# Variants of a nanobody designed against a plasmid stabilization protein

The target was a plasmid stabilization protein from Gammaproteobacteria.

Target sequence: MNIVIADSARLTLLETKAYYNQEQPGLGYDFVQEFINALGRIQTQPEAWTPLSKRTRRCLMKRFPYSIIFRIQKTHNQIQIIDLMHQKRQPKTY

Starting nanobody, numbered sequentially along the chain: EVQLVESGGGLVQPGRSLTLSCAASGFTIKLKTMGWYRQAPGKQRELVAAILGGVTNYADSVKGRFTISRDNAKNSIYLQMNSLRPEDTALYYCALDEEGFLELPEGTIDYWGQGTQVTVSS

Predicted complex (target, then binder):
Amino acid sequence: MNIVIADSARLTLLETKAYYNQEQPGLGYDFVQEFINALGRIQTQPEAWTPLSKRTRRCLMKRFPYSIIFRIQKTHNQIQIIDLMHQKRQPKTY
Amino acid sequence: EVQLVESGGGLVQPGRSLTLSCAASGFTIKLKTMGWYRQAPGKQRELVAAILGGVTNYADSVKGRFTISRDNAKNSIYLQMNSLRPEDTALYYCALDEEGFLELPEGTIDYWGQGTQVTVSS
Repeated sequence: MNIVIADSARLTLLETKAYYNQEQPGLGYDFVQEFINALGRIQTQPEAWTPLSKRTRRCLMKRFPYSIIFRIQKTHNQIQIIDLMHQKRQPKTY
Repeated sequence: EVQLVESGGGLVQPGRSLTLSCAASGFTIKLKTMGWYRQAPGKQRELVAAILGGVTNYADSVKGRFTISRDNAKNSIYLQMNSLRPEDTALYYCALDEEGFLELPEGTIDYWGQGTQVTVSS
């Protein structure tokens, strides 16, 4: 299944990268690397991840307190990444 | 400056295989989206496959037949093309998007190779 990243998730990724780079040089790069690694795990076994709702699942990222929120669109044979959610933030309704 | 050099094209019979290579210089390919586009005669250029880290996306027309891969040590990507069909005949281009997103829209491509010809004919 192909992965498609929603615009809102892309914006959150860029903002979070910038945040971590301000905290420590190179840390934003590490964040992006862990995000990509998590996408690889999602793509390999899309249905192995904890459901968040009827239509969404989440994958916890390594090293960072973020979850990748995604859905499997079987009719389009694709995985849509819809959000990056900080674990300390109040959950959004999906 | 950044250069992308494709190789591995040729004339092959239907059902055969080819491997395309794209060597990059002037940057490292880690965390950048790279991929393959193709343009058949009289057709618009189309995305064939994209790779970002270990994540791969494919056009429906090639899914299950083509495999994109990368070798960070050689700063290169590859396209293994199996079960080739006449409709796969095209000029194949290596492409790079420095923003690192998988969709690899043609308008976001920062660098293109010169292309390598693949011809599938009896």

All structures and binding outcomes described here were computed, not measured.

## 1. K30N + L102I

In the starting binder, Lys30 (CDR1) grazed target Gln33, and Leu102 (CDR3) rested against target Ile3. The predicted outcome was a gain, and this variant became the working design. Asn30 remained marginal, while Ile102 shifted along the target strand to Ile5 and binder Glu103 picked up target Val4. A β-branched side chain may have suited this strand, although the step did not separate the two changes.

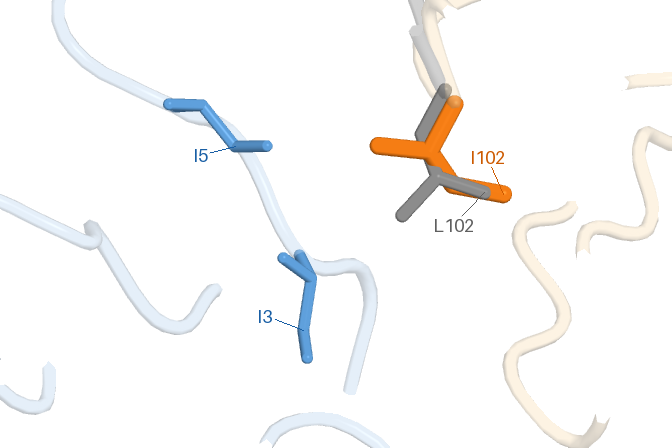
L102I beside target Ile3 and Ile5, with the old side chain gray, the new one orange and target residues blue. In every panel, a dashed line is a polar contact in that particular model; only those that persist from model to model count as bonds in the text.

## 2. N57M

Binder Asn57 (CDR2) lay against target Asn2 and Ile3 and hydrogen-bonded to the Ile3 backbone. According to the model, N57M likely diminished binding severely. Methionine kept only the Asn2 contact, and binder Val55, Ile102 and Glu103 lost packing along the same strand. The amide's hydrogen bond probably anchored this region.

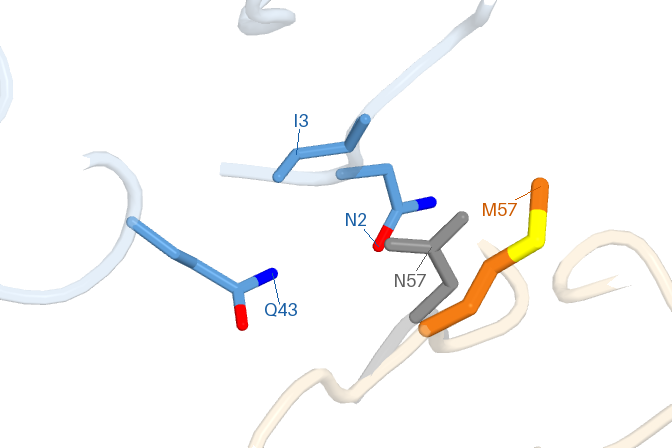
N57M with target Asn2, Ile3 and Gln43.

## 3. L31G

Binder Leu31 (CDR1) leaned on Tyr29 and Gln33 of a target helix. Here L31G lowered predicted binding. Glycine made no lasting contact, presumably leaving that helical surface uncovered.

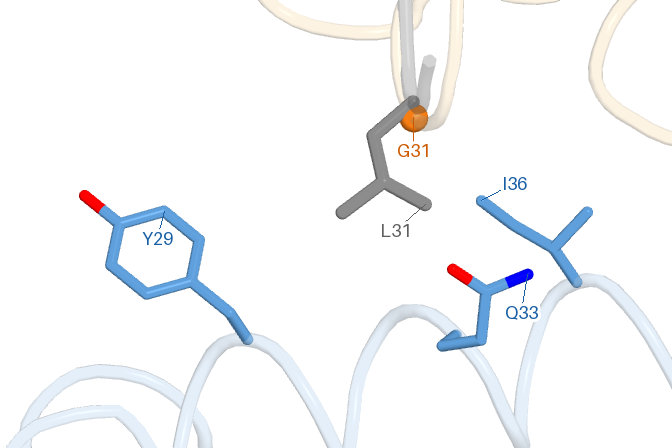
L31G with target Tyr29, Gln33 and Ile36.

## 4. D110N

Binder Asp110 (CDR3) had no persistent contact with the target. With D110N engineered in, the nanobody was predicted to be a tighter partner, and the change was kept. Asn110 also stayed off the target, so the contacts did not explain the gain; removing a negative charge may have acted indirectly.

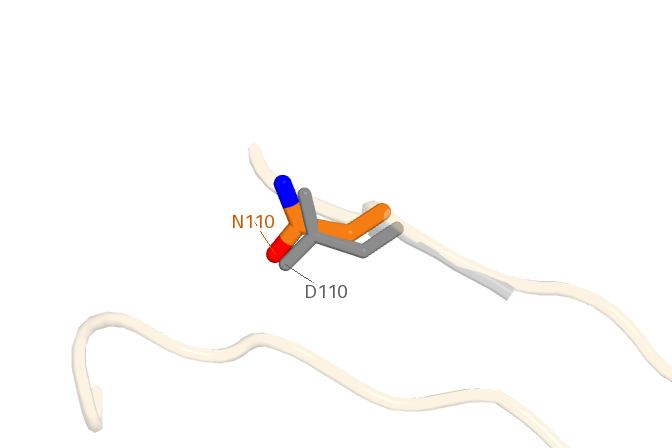
D110N, with no target residue near enough to draw.

## 5. E103D

Binder Glu103 (CDR3) touched target Val4, hydrogen-bonded to the Ile5 backbone and formed a salt bridge with Arg10. Relative to the working design, the computed outcome was a loss. Aspartate retained only the salt bridge, although binder Ile102 gained target Ile3. Being one methylene shorter, aspartate probably could not reach both the strand and the arginine.

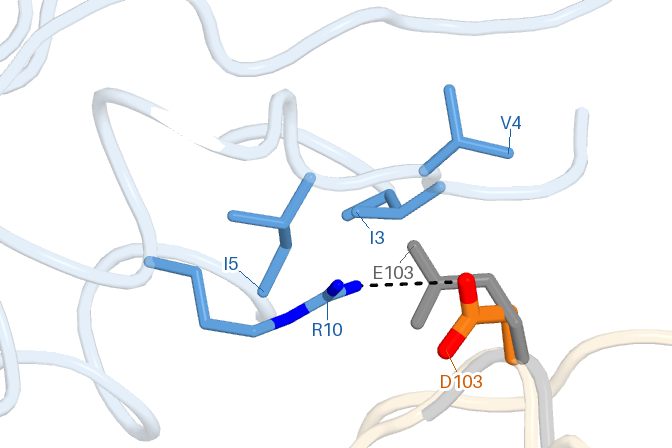
E103D with target Ile3, Val4, Ile5 and Arg10.

## 6. V55L

Binder Val55 (CDR2) sat between target Ile3, on a strand, and Leu39, on a helix. The model indicated that V55L likely weakened binding. Leucine left Ile3 to lie against target Ile36, Leu39 and Gln43, and binder Ile102 lost target Ile5. The longer side chain may have eased the binder away from the strand.

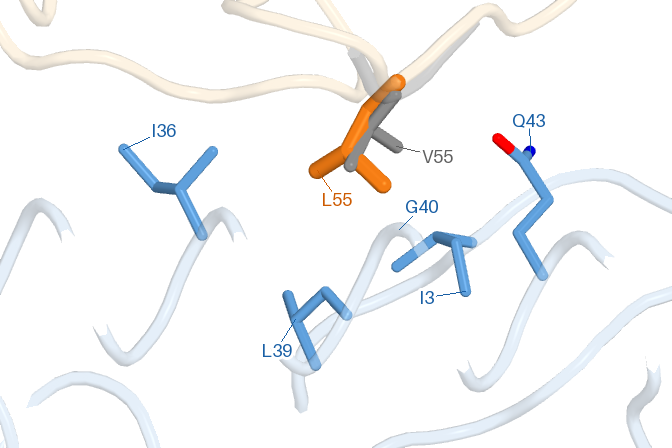
V55L with target Ile3, Ile36, Leu39, Gly40 and Gln43.

## 7. F101S + I102V

In CDR3, Phe101 lay against target Arg10, and Ile102 against target Ile5. Together the changes reduced predicted binding. Val102 still reached Ile5, whereas Ser101 made no stable contact. This pointed toward the missing ring, without isolating it.

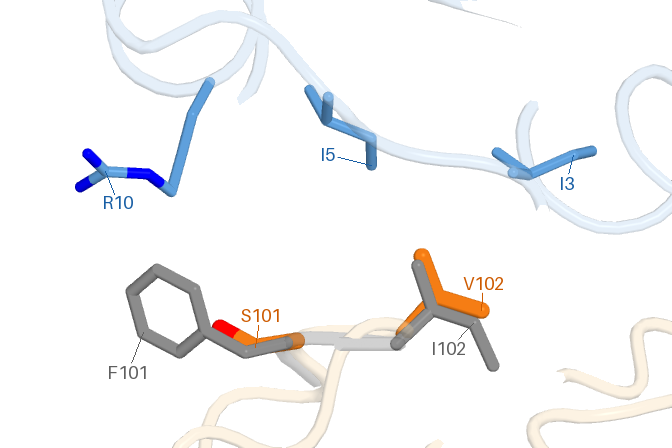
F101S + I102V with target Ile3, Ile5 and Arg10.

## 8. F101G

This change removed the binder side chain that rested on target Arg10. Carrying F101G, the nanobody was expected to be a far looser partner. The complex could not be modelled reliably, so no contacts were assigned. Lost packing and a more flexible CDR3 may both have contributed.

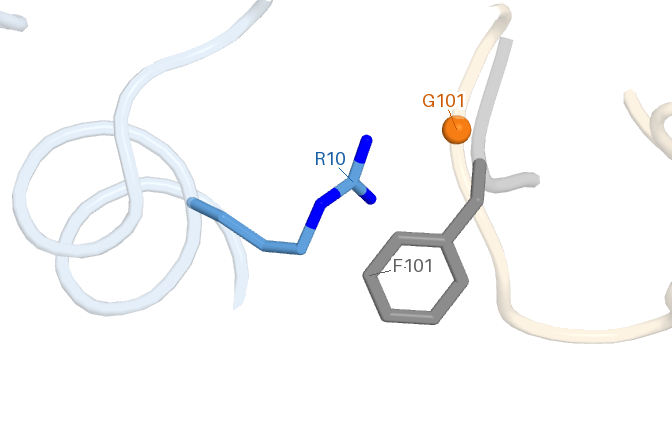
F101G laid onto the working design's pose, with target Arg10.

## 9. T56V

Binder Thr56 (CDR2) hydrogen-bonded through its backbone to target Gln43. Against the working design, the predicted outcome was a wash, and threonine stayed. Valine made the same bond, suggesting that the hydroxyl mattered little.

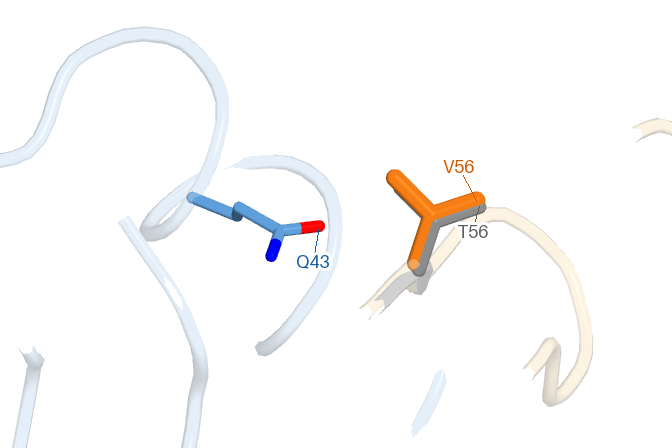
T56V with target Gln43.

## 10. I102W

Binder Ile102 contacted target Ile5. By the model's account, I102W likely diminished binding greatly. Yet tryptophan hydrogen-bonded to the target Ile3 backbone and touched Ile3, Ile5, Phe35 and Leu39, while binder Phe101 gained target Leu13. These contacts did not account for the loss; fitting the bulky indole between strand and helix may have introduced strain.

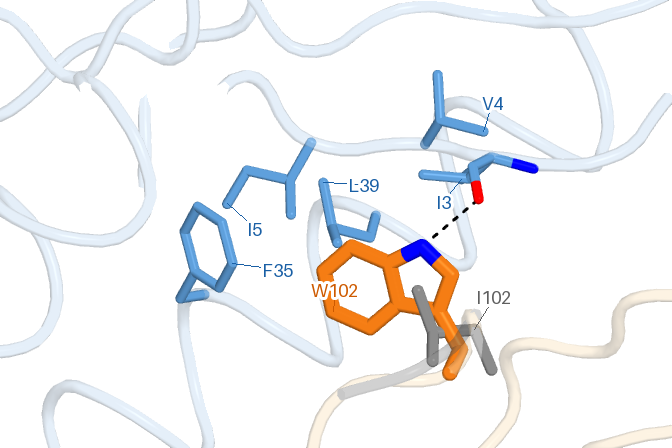
I102W with target Ile3, Val4, Ile5, Phe35 and Leu39.

## 11. G100I + F101N

Binder Gly100 only brushed target Arg10, against which Phe101 rested. Here the pair kept predicted binding about steady and was not adopted. Ile100 met target Leu13 and Val32, and both its backbone and Asn101 hydrogen-bonded to Arg10. These interactions possibly offset removal of the ring.

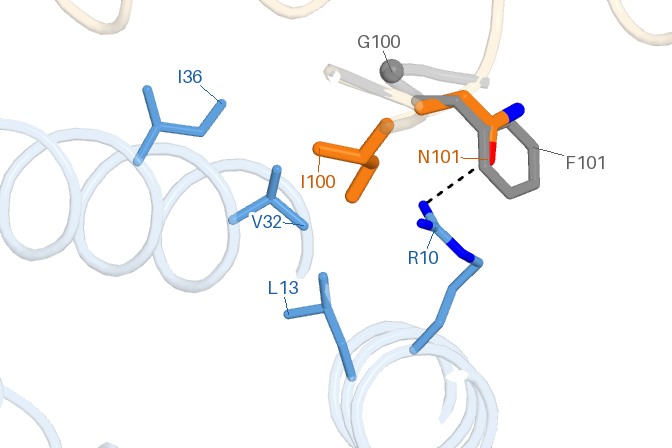
G100I + F101N with target Arg10, Leu13, Val32 and Ile36.

## 12. F101S

Binder Phe101, the packing partner of target Arg10, was changed to serine with Ile102 intact. The variant was modelled as a looser partner. Serine scarcely reached Arg10, supporting the inference that the missing ring could explain the loss in step 7.

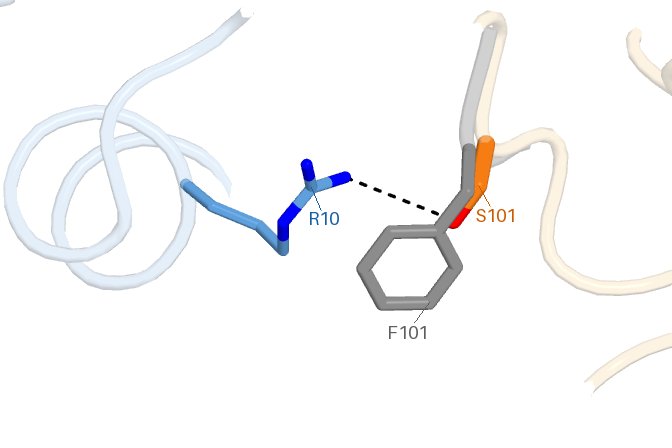
F101S with target Arg10.

## 13. I102L

Binder Ile102, which touched target Ile5, was returned to leucine. Compared with the working design, the computed result was a loss. Leucine again contacted target Ile3 instead of Ile5. As the two residues are isomers, shape was the likely cause, implying that Ile102 had contributed to the gain in step 1.

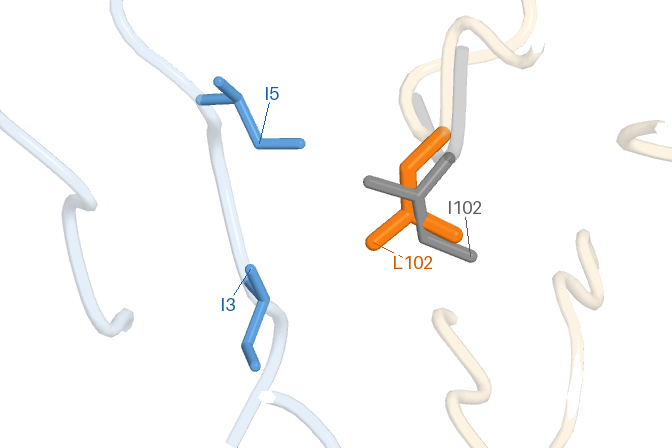
I102L with target Ile3 and Ile5.

## 14. F101Y

This change added a hydroxyl to the binder ring beside target Arg10. The model suggested that F101Y likely had little effect on binding, and phenylalanine was retained. Tyrosine preserved the contact, consistent with either aromatic face serving against arginine.

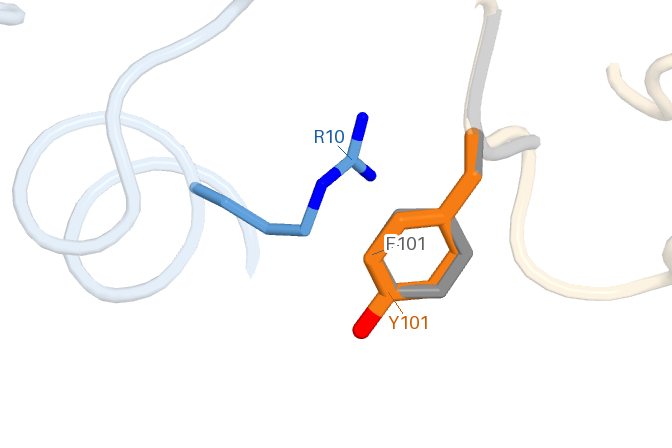
F101Y with target Arg10.

## 15. V55T

Binder Val55 bridged target Ile3 and Leu39. Here V55T lowered modelled binding. Threonine kept Ile3 and hydrogen-bonded to the target Gly40 backbone but lost Leu39; binder Ile102 gained Ile3. The new bond probably did not repay the cost of placing a hydroxyl in a hydrophobic site.

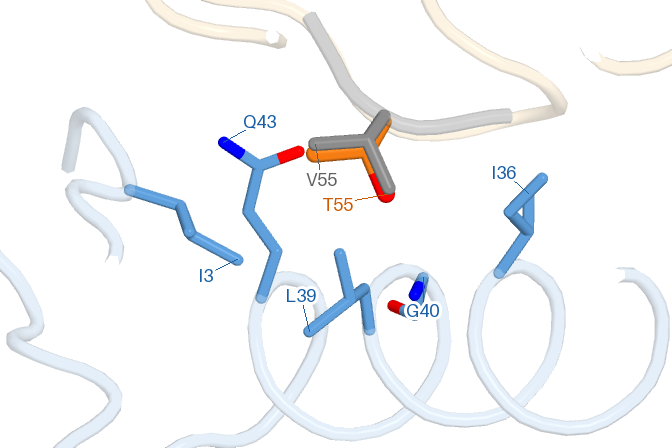
V55T with target Ile3, Ile36, Leu39, Gly40 and Gln43.

## 16. D97G

Binder Asp97 (CDR3) made no sustained target contact. With D97G built in, the nanobody was predicted to be a tighter partner and became the working design. Gly97 did not engage the target either, but binder Glu99 now lay against target Leu14 and Lys17, forming a salt bridge with the lysine. Glycine may have freed the loop to reach this helix.

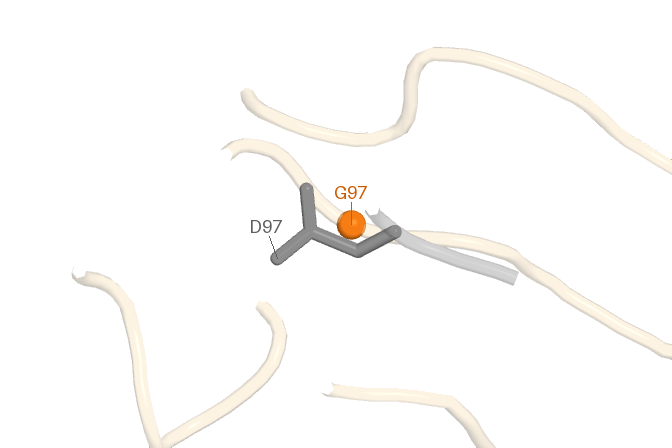
D97G, with no target residue near enough to draw.

## 17. Y58S

Binder Tyr58 (CDR2) hydrogen-bonded through its backbone to target Asn2. The predicted outcome was about even with the working design, and tyrosine stayed. Serine kept the bond, and binder Lys63 added one to Asn2, while Ile102 lost the contacts with target Ile3 and Leu39 that it had by then acquired. The backbone appeared to matter more than the ring.

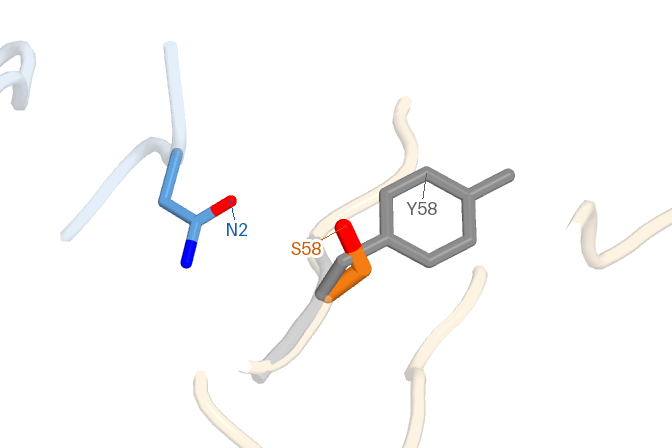
Y58S with target Asn2.

## Final design and target preferences

The best design carried K30N + D97G + L102I + D110N. It was predicted to bind far better than the starting nanobody, with a confidently modelled interface.

Final sequence: EVQLVESGGGLVQPGRSLTLSCAASGFTINLKTMGWYRQAPGKQRELVAAILGGVTNYADSVKGRFTISRDNAKNSIYLQMNSLRPEDTALYYCALGEEGFIELPEGTINYWGQGTQVTVSS

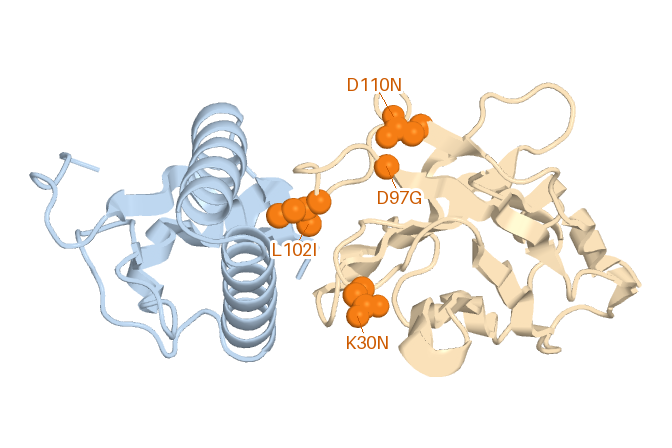
The final complex, with the target pale blue, the binder pale orange and side chains differing from the start as orange spheres.

The predictions favored a close fit to the target strand from Asn2 to Ile5. Binder Asn57 and Glu103 supplied polar groups with the reach to bond to its backbone, while Val55 and Ile102 placed β-branched hydrophobic side chains between that strand and target Leu39. Binder positions 56 and 58 bonded through their own backbones and tolerated the replacements tested.

On the helices, the model preferred a hydrophobic Leu31 against target Tyr29, Val32 and Gln33, and an aromatic residue at 101 against target Arg10, although Ile100 with Asn101 served about equally. Binder Leu52, never varied, covered target Ile36. Replacing the noncontacting binder Asp97 with glycine and Asp110 with asparagine was also favored, the former accompanied by pairing of Glu99 with target Lys17.

The predictions argued against methionine at binder position 57, a shorter acid at 103, glycine at 31, glycine or serine at 101, a longer or polar residue at 55, and leucine or tryptophan at 102. Side-chain fit appeared to matter more than simply adding contacts.